# Antibody Fv variants against a bacterial DUF1330 domain-containing protein

Target sequence: MKVMMQVECRDWDHWKKAYDAHAPVRVGFQQDIFVGHEAENPNNVVLIVEIPSMEAMQEFMQRPDNAKAIADSGVNVESIKVTPLAD

Starting Fv (heavy H: and light L:, each numbered sequentially): VH: QVQLVQSGAEVKKPGASVKVSCKASGYTEEFETTSWVRQAPGQGIEWMGWILPDDIFYNYAQKVQGRVTMTTDRSTSTAYMDLRSLRSDDTAVYYCARKWGRSSVTSGGSGTMEVWGQGTTVTVSS VL: DVVMTQSPLSLPVTLGQPASISCRSSQSLPHNEGNYFLNWFQQRPGQSPRRLIYKASNRPSGVPDRFSGSGSGTDFTLKISRVEAEDVGFYYCMQSVELPYTFGGGTKVEIK

A model of the two together, with the target as the first chain:
């Protein structure tokens, strides 16, 4: 299923570098469709990704290796929003 | 405007559990992150944890790790905090708080703990 | 954990006079374009906390303009330009940069 993820980070370039470095953490869980940010605010990250299910997302988000990847990326964790998409 | 209404006061014995509810009413276009804090009698405020909508991601304070479960119910706009294996030092007023809106260029970023519930007094005594 | 230290612990004030509360973090707080993730809350007697200031210096709608926040790095200040009787209560700072979120010990404001 496709989801949109929105998150505030402190610095886009730092976030993007960390995101790319942690790609192995996401293998088998998610496929990236879009990785970018709001045009007028580079620190407002936007992802569109393919995932197995919302239950799988809940389990993945709590994994220690993913929690470390999130912490290393400089995100405001309270800003994380996940929106299921339909076509 | 949004109001957060919490469940009523509870008196518990050591070893019991308590589940506090936090329901949003009024304009609730988006279900946002819920934070939980507590305040022991005559003490300051202690952060207990927070949870994203639909239980996507959550973190608990180390002091309550393993004894607390936070959950959400989007259909009723309600968040829950379940604290187990109660001890006398868990006696406190428990508050929920939610942020309003998402950080963006147009919203200007609202920060955290914008709207607070009225508090739920939990007394743990033998 | 980031330790938040408030001073003073007790602040007797005179009506109509300015008041100032300090909050210091054990480590420099990161920021986004000058927006430090440092918050101020007011708790009037017998009431739940309410937010006064977010991101160090932003005042939400509905908070009187006599309240202002400032600071950077490790040192932050809440100011009340002209104290009113309704300002009695406890004031708390809180960092929301990293988990666990941590509060200062509080400052009791009372009229002398």
């Amino acid at each position: 299923m496709k989801v949109m993820m929105q998150v505030e980070c402190r610095d886009w370039d730092h976030w993007k570098k960390a995101y790319d470095a942690h790609a192995p953490v996401r293998v088998g869980f998610q496929q990236d469709i879009f990785v970018g940010h709001e045009a007028e605010n580079p620190n407002n990250v936007v992802l569109i990704v393919e995932i197995p299910s919302m239950e799988a997302m809940q389990e993945f988000m709590q994994r220690p290796d993913n929690a470390k990847a999130i912490a290393d990326s400089g995100v405001n964790v309270e800003s994380i929003k996940v929106t299921p998409l339909a076509d | 405007q949004v109001q957060l209404v919490q469940s009523g006061a509870e008196v518990k014995k050591p070893g019991a559990s308590v589940k506090v509810s936090c329901k949003a009413s009024g304009y609730t276009e988006e279900f946002e992150t819920t934070s939980w804090v507590r305040q022991a009698p005559g003490q300051g405020i202690e952060w207990m944890g927070w949870i994203l909508p639909d239980d996507i991601f959550y973190n608990y304070a180390q002091k309550v790790q393993g004894r607390v479960t936070m959950t959400t119910d989007r259909s009723t706009s309600t968040a829950y905090m379940d604290l187990r294996s109660l001890r006398s030092d868990d006696t406190a007023v428990y508050y929920c708080a939610r942020k309003w809106g998402r950080s963006s260029v147009t919203s200007g970023g609202s920060g955290t703990m914008e709207v607070w519930g009225q508090g739920t007094t939990v007394t743990v005594s033998s | 954990d980031v330790v938040m230290t408030q001073s003073p612990l007790s602040l007797p004030v005179t009506l109509g006079q300015p008041a100032s509360i300090s909050c210091r973090s054990s480590q420099s707080l990161p920021h986004n374009e000058g927006n430090y993730f440092l918050n101020w809350f007011q708790q009037r007697p017998g009431q739940s906390p309410r937010r006064l200031i977010y991101k160090a210096s932003n005042r939400p709608s509905g908070v009187p303009d006599r309240f202002s926040g400032s600071g950077s790095g490790t040192d932050f200040t809440l100011k009340i330009s002209r104290v009113e009787a309704e300002d009695v209560g406890f004031y708390y700072c809180m960092q929301s940069v990293e988990l666990p979120y941590t509060f200062g010990g509080g400052t009791k404001v009372e009229i002398k």

All structures and outcomes here are computed predictions, and none comes from an assay.

## H:D54F

In the starting design, the first template, H:D54 of CDR-H2 forms a backbone hydrogen bond with target Q58 (target residues carry no prefix). With phenylalanine in its place, the modelled interface improves. The ring lies against M54, V82 and P84, a nonpolar patch that probably suits it better than a charged side chain. This variant becomes the template.

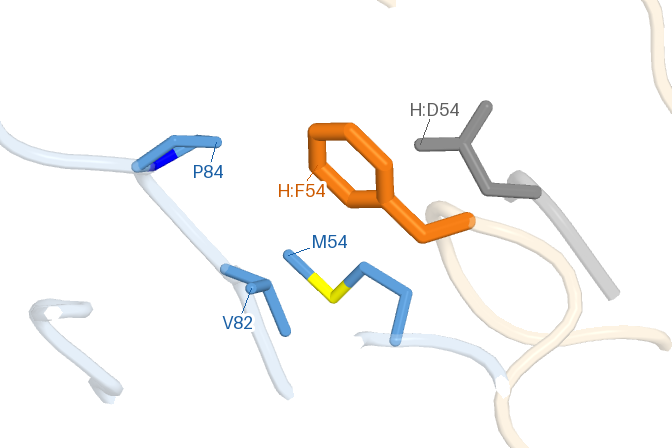
H:D54F beside target M54, V82 and P84, with the old side chain gray, the new one orange and target residues blue. Dashes in these pictures mark polar contacts in a single prediction; the text counts only contacts that most of the models share.

## H:L52F, H:Y58R and L:V97L

H:L52 rests against V77, E78 and I80. H:Y58 touches Q62 and shares a backbone hydrogen bond with it, while L:V97 only grazes R10. The triple variant ranks far worse and is dropped. No reliable binding pose emerges, so there are no new contacts to interpret and no single mutation to blame.

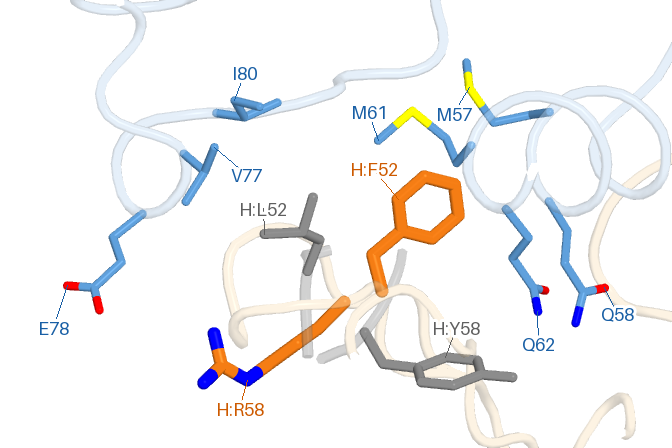
H:L52F and H:Y58R with target M57, Q58, M61, Q62, V77, E78 and I80.

## H:S107F and L:H31F

Neither H:S107 in CDR-H3 nor L:H31 in CDR-L1 has a lasting contact with the target. Making both phenylalanine gives what is expected to be a stronger binder, and the new template.

H:F107 meets Q6, V7 and N44. L:F31 spreads across E8, C9, R10, V75 and N76 and forms a backbone hydrogen bond with R10, although L:N32 loses its bond to N43. Covering unused surface probably helps, but this variant cannot separate the two rings' contributions.

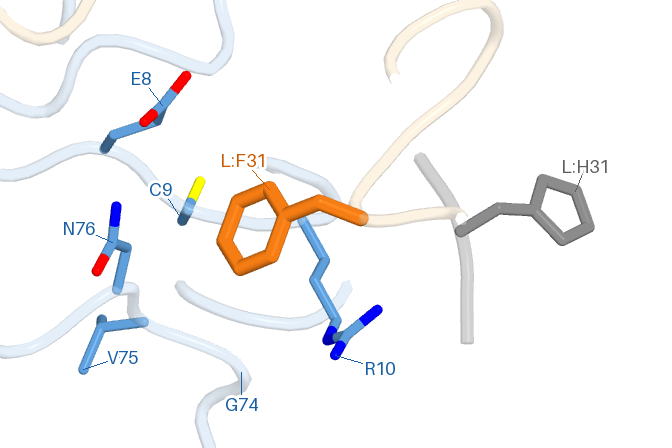
L:H31F with target E8, C9, R10, G74, V75 and N76.

## L:Y101F

L:Y101 in CDR-L3 leans on E78 and hydrogen-bonds to it. Removing its hydroxyl is predicted to be harmful, so tyrosine stays. The ring still touches E78, but the bond is gone, as is one between L:N32 and the C9 backbone. The acidic side chain likely benefits from a hydrogen-bond donor here.

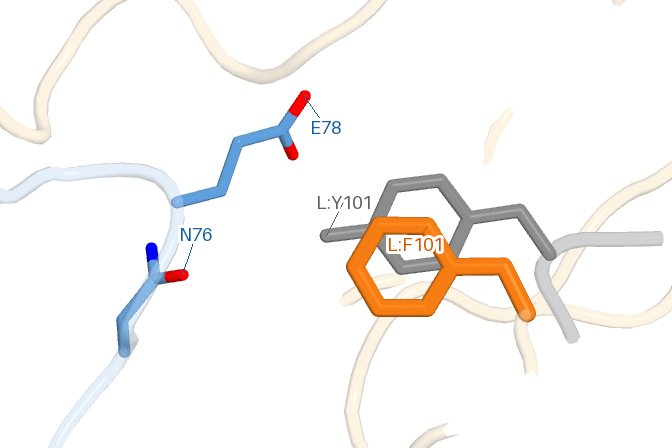
L:Y101F with target N76 and E78.

## H:E29S and H:F54E

H:E29 in CDR-H1 makes no persistent contact, whereas H:F54 covers M54, V82 and P84. The modelled interface deteriorates sharply, and the template stands.

H:S29 also stays clear of the target. H:E54 trades the nonpolar patch for a backbone hydrogen bond with Q58, much like the original aspartate. That trade is the likelier cause, though the two mutations are not tested separately.

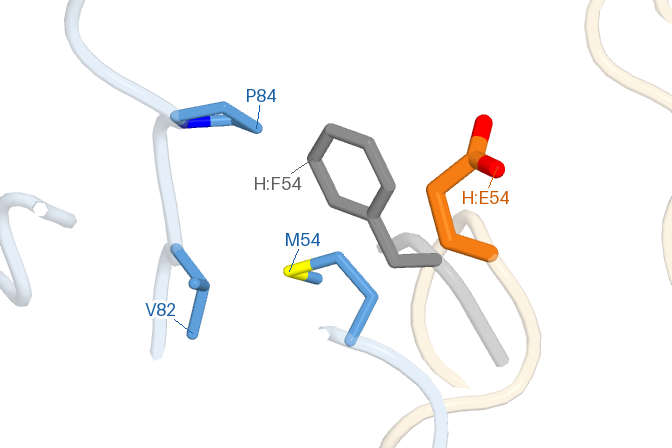
H:F54E with target M54, V82 and P84.

## H:T33M and H:D55T

H:T33 in CDR-H1 sits against E78 and hydrogen-bonds to its backbone, and H:D55 has a backbone hydrogen bond with Q58. This variant is expected to be a much weaker binder and is set aside.

H:T55 keeps its bond and adds contact with Q58. H:M33 still touches E78 but has no hydroxyl to bond with, and both H:W50's contact and L:Y101's bond with E78 disappear. The longer methionine may disturb this cluster, but a cost from H:D55T cannot be excluded.

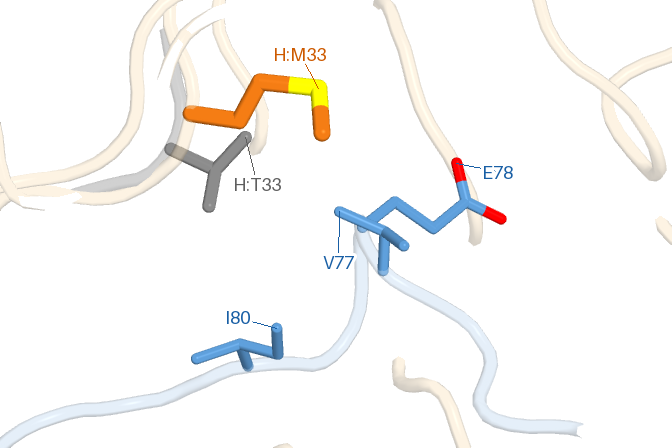
H:T33M with target V77, E78 and I80.

## L:F31N

L:F31 lies across E8, C9, R10, V75 and N76, with a backbone hydrogen bond to R10. The asparagine variant ranks worse, and phenylalanine is retained. L:N31 holds no stable contact, and neighboring L:P30 loses its own backbone bond with R10. A restored bond from L:N32 to N43 does not make up the difference, which suggests that the broad ring helps seat CDR-L1.

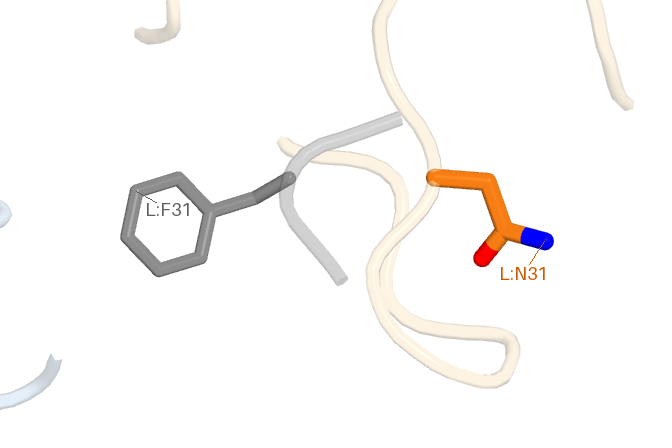
L:F31N, with the old binder overlaid on the new pose and no target residue near enough to draw.

## H:L52M and L:N32Q

H:L52 contacts V77, E78 and I80, while L:N32 touches R10 and hydrogen-bonds to the C9 backbone. Together the mutations are predicted to be very harmful, and neither is kept.

L:Q32 preserves both interactions. H:M52 reaches only I80, and H:W50 loses E78. This points toward position H:52, where branched leucine may fit better than unbranched methionine, although the pairing leaves that unproven.

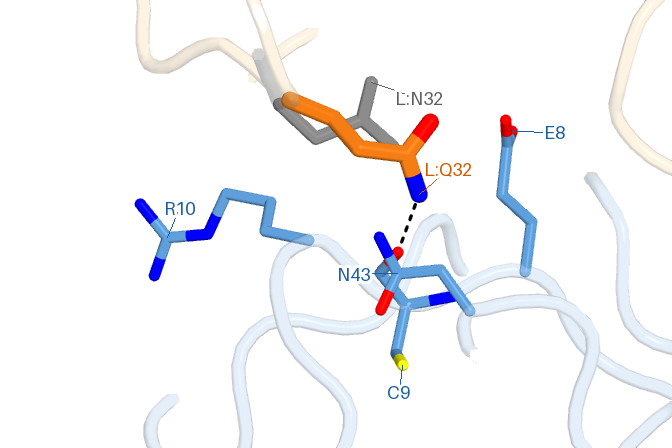
L:N32Q with target E8, C9, R10 and N43.

## H:I56L, H:F57M and H:G101R

In CDR-H2, H:I56 touches M57 and M61, and H:F57 touches M61, Q62 and V77. H:G101 in CDR-H3 just brushes K81. The modelled interface improves, and all three mutations enter the template.

H:L56 now fits against M54, M57, Q58 and M61, with a backbone hydrogen bond to Q62. H:M57 contacts M61, A67 and V77. H:R101 hydrogen-bonds to T83 and the V82 backbone. A closer fit to the methionine-rich helix and new bonds to the strand are both plausible reasons, and the credit belongs to the set.

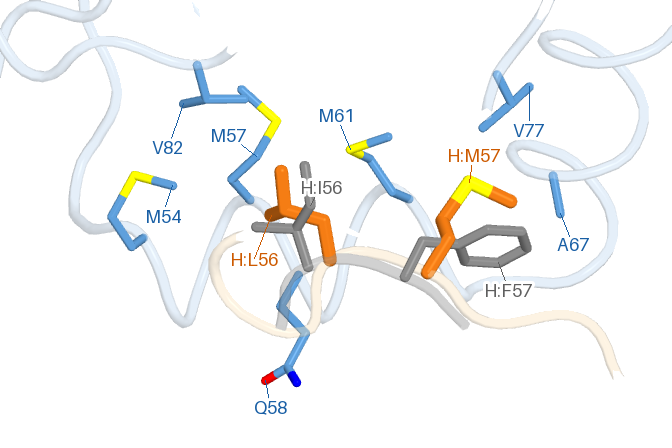
H:I56L and H:F57M with target M54, M57, Q58, M61, A67, V77 and V82.

## L:N32L and L:K55R

L:N32 bonds to the C9 backbone and touches R10, and L:K55 in CDR-L2 forms a salt bridge with E8. The variant ranks far worse, leaving the template unchanged.

L:L32 keeps the R10 contact, but its side chain cannot hydrogen-bond. L:R55, though still positive, no longer engages the target. The pose shifts, moving H:F107 from Q6, V7 and N44 to C9, R10 and N76. The two lost polar links may have held the light chain in position.

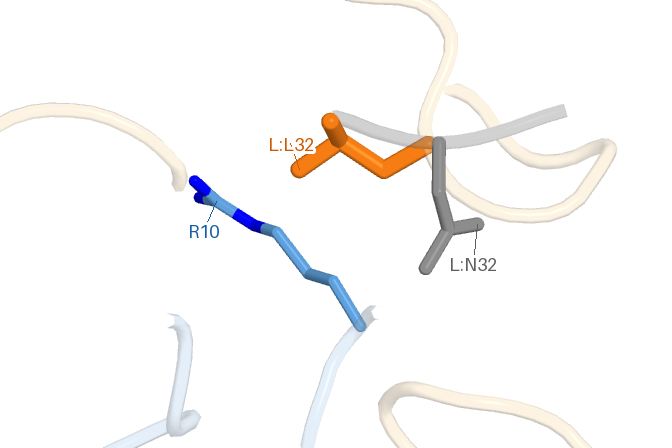
L:N32L with target R10, the old binder overlaid on the new pose.

## H:L52F

H:L52, lying against V77, E78 and I80, is now mutated alone. The result is expected to be a far weaker binder, so leucine remains.

H:F52 touches only I80. H:T33 loses its bond to the E78 backbone, H:W50 loses E78 and H:M57 loses A67. The ring seems too bulky to fit without displacing its neighbors, which could also account for the earlier triple variant that contains it.

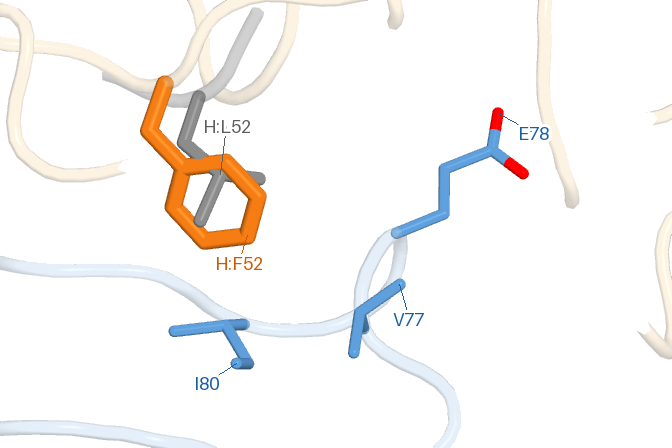
H:L52F with target V77, E78 and I80.

## H:F107L

H:F107 contacts Q6, V7, E8 and N44. Leucine here is predicted to be harmless but no help, and the template keeps phenylalanine. H:L107 makes no consistent contact, so the ring's interactions appear dispensable. Of the two phenylalanines introduced together, L:F31 looks the more important.

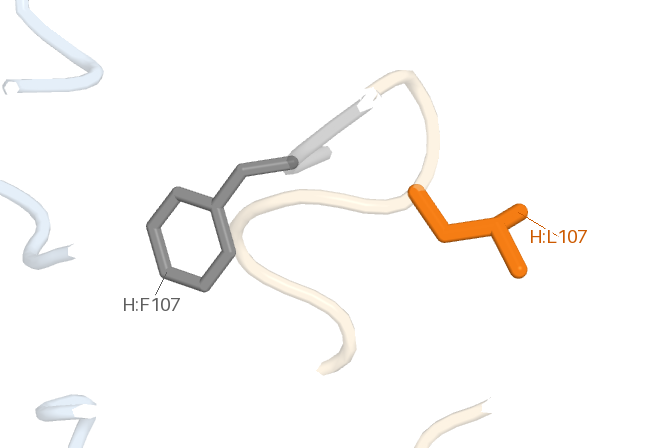
H:F107L, with the old binder overlaid on the new pose and no target residue near enough to draw.

## H:T112G and L:P30L

H:T112 in CDR-H3 hydrogen-bonds to E78, and L:P30 has a backbone hydrogen bond with R10. The pair is predicted to be helpful and is carried into the template.

H:G112 now bonds to E78 through its backbone, L:L30 keeps the R10 bond, and H:F107 lets go of Q6, V7 and E8. These contacts do not explain the gain. Either mutation could give its loop more freedom to settle.

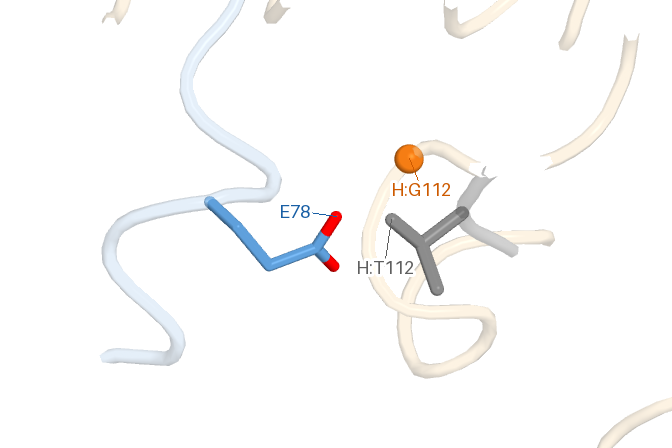
H:T112G with target E78.

## H:F54L and H:G108E

H:F54 spans M54, V82 and P84, and H:G108 lightly brushes E8, N76, E78 and S79. The modelled interface deteriorates markedly, and both mutations are discarded.

H:L54 reaches only M54, H:E108 finds no steady partner, and L:F37 loses N76. Leucine may be too small to span the patch, and the added glutamate may be repelled by E8 and E78. Either could explain the result.

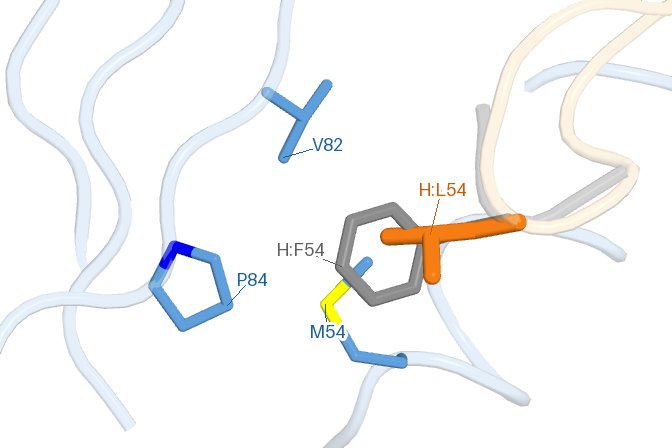
H:F54L with target M54, V82 and P84.

## H:F54D and H:Y58T

H:F54 covers the same nonpolar patch, while H:Y58 by now has only marginal contact with Q62. This variant ranks far worse and is not adopted.

H:D54 hardly reaches M54 and Q58, and H:T58 has no lasting contact. Elsewhere in CDR-H2, H:L52 loses V77, H:L56 its bond with Q62, and H:M57 its contact with A67. Given the first variant, losing the phenylalanine probably matters, though H:Y58T may add to the cost.

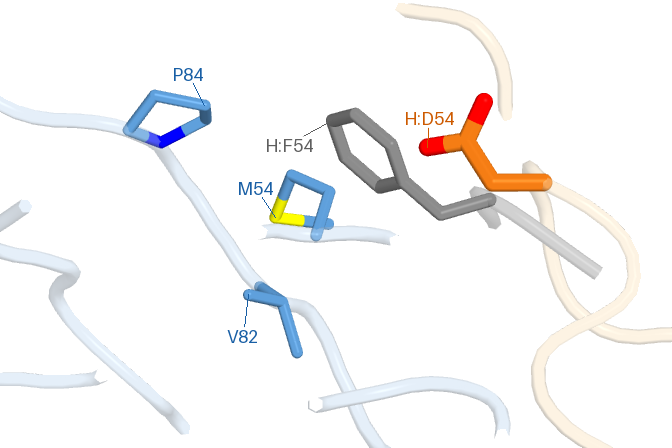
H:F54D with target M54, V82 and P84.

## H:S103P and L:V97L

H:S103 in CDR-H3 shares a backbone hydrogen bond with K81, and L:V97 grazes R10. The variant ranks about level with the template, which stays as it is.

H:P103 makes its backbone bond with Q6 instead, and L:L97 remains at the fringe of R10. H:K99 gains a salt bridge with E78, but H:R101 comes close to the like-charged K81 and L:F37 loses E8. These gains and losses may cancel.

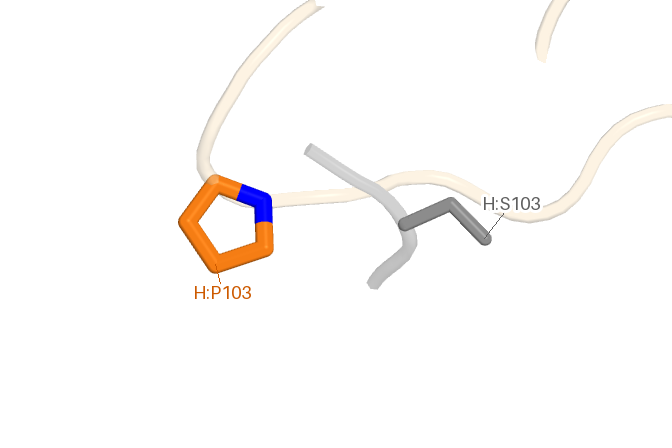
H:S103P, with the old binder overlaid on the new pose and no target residue near enough to draw.

## The final design

The best design carries H:D54F, H:I56L, H:F57M, H:G101R, H:S107F, H:T112G, L:P30L and L:H31F. It ranks far better than the start, and its interface is predicted with confidence.

Final sequence: VH: QVQLVQSGAEVKKPGASVKVSCKASGYTEEFETTSWVRQAPGQGIEWMGWILPFDLMYNYAQKVQGRVTMTTDRSTSTAYMDLRSLRSDDTAVYYCARKWRRSSVTFGGSGGMEVWGQGTTVTVSS VL: DVVMTQSPLSLPVTLGQPASISCRSSQSLLFNEGNYFLNWFQQRPGQSPRRLIYKASNRPSGVPDRFSGSGSGTDFTLKISRVEAEDVGFYYCMQSVELPYTFGGGTKVEIK

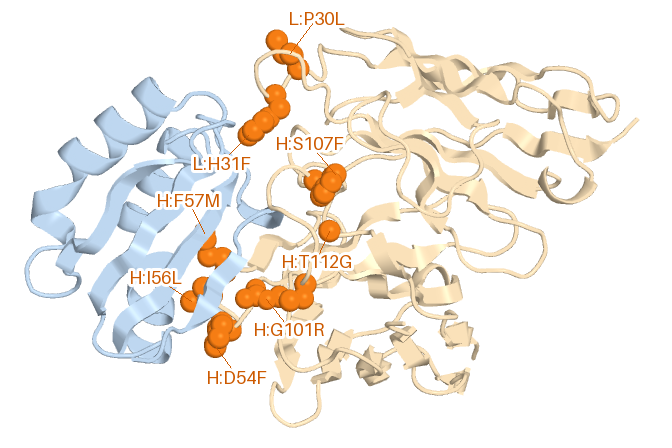
The final complex, with the target pale blue, the binder pale orange and side chains that differ from the start as orange spheres.

## What the predictions favor

The target's nonpolar surface calls for hydrophobic CDR-H2 side chains of the right shape. The predictions favor phenylalanine at H:54 across M54, V82 and P84, and leucine at H:52 against V77 and I80. H:L56 and H:M57 along the helical face, and H:R101 bonding to V82 and T83, are supported as a group.

E78 favors a ring of close partners: H:T33, H:W50, the backbones of H:G109 and H:G112, and L:Y101. Tyrosine is preferred to phenylalanine at L:101, although its hydrogen bond is not evident in the final model. Around E8 to R10, the favored combination is an aromatic ring at L:31, a hydrogen-bonding amide at L:32 and lysine at L:55. H:107 appears more permissive.

The clearest mutations to avoid are those tested alone: extra bulk with H:L52F, loss of the ring with L:F31N, and loss of the hydroxyl with L:Y101F. Variants combining several mutations also argue, less directly, against acidic or smaller residues at H:54, methionine at H:33 or H:52, glutamate at H:108, and giving up the light chain's polar links to E8 and C9.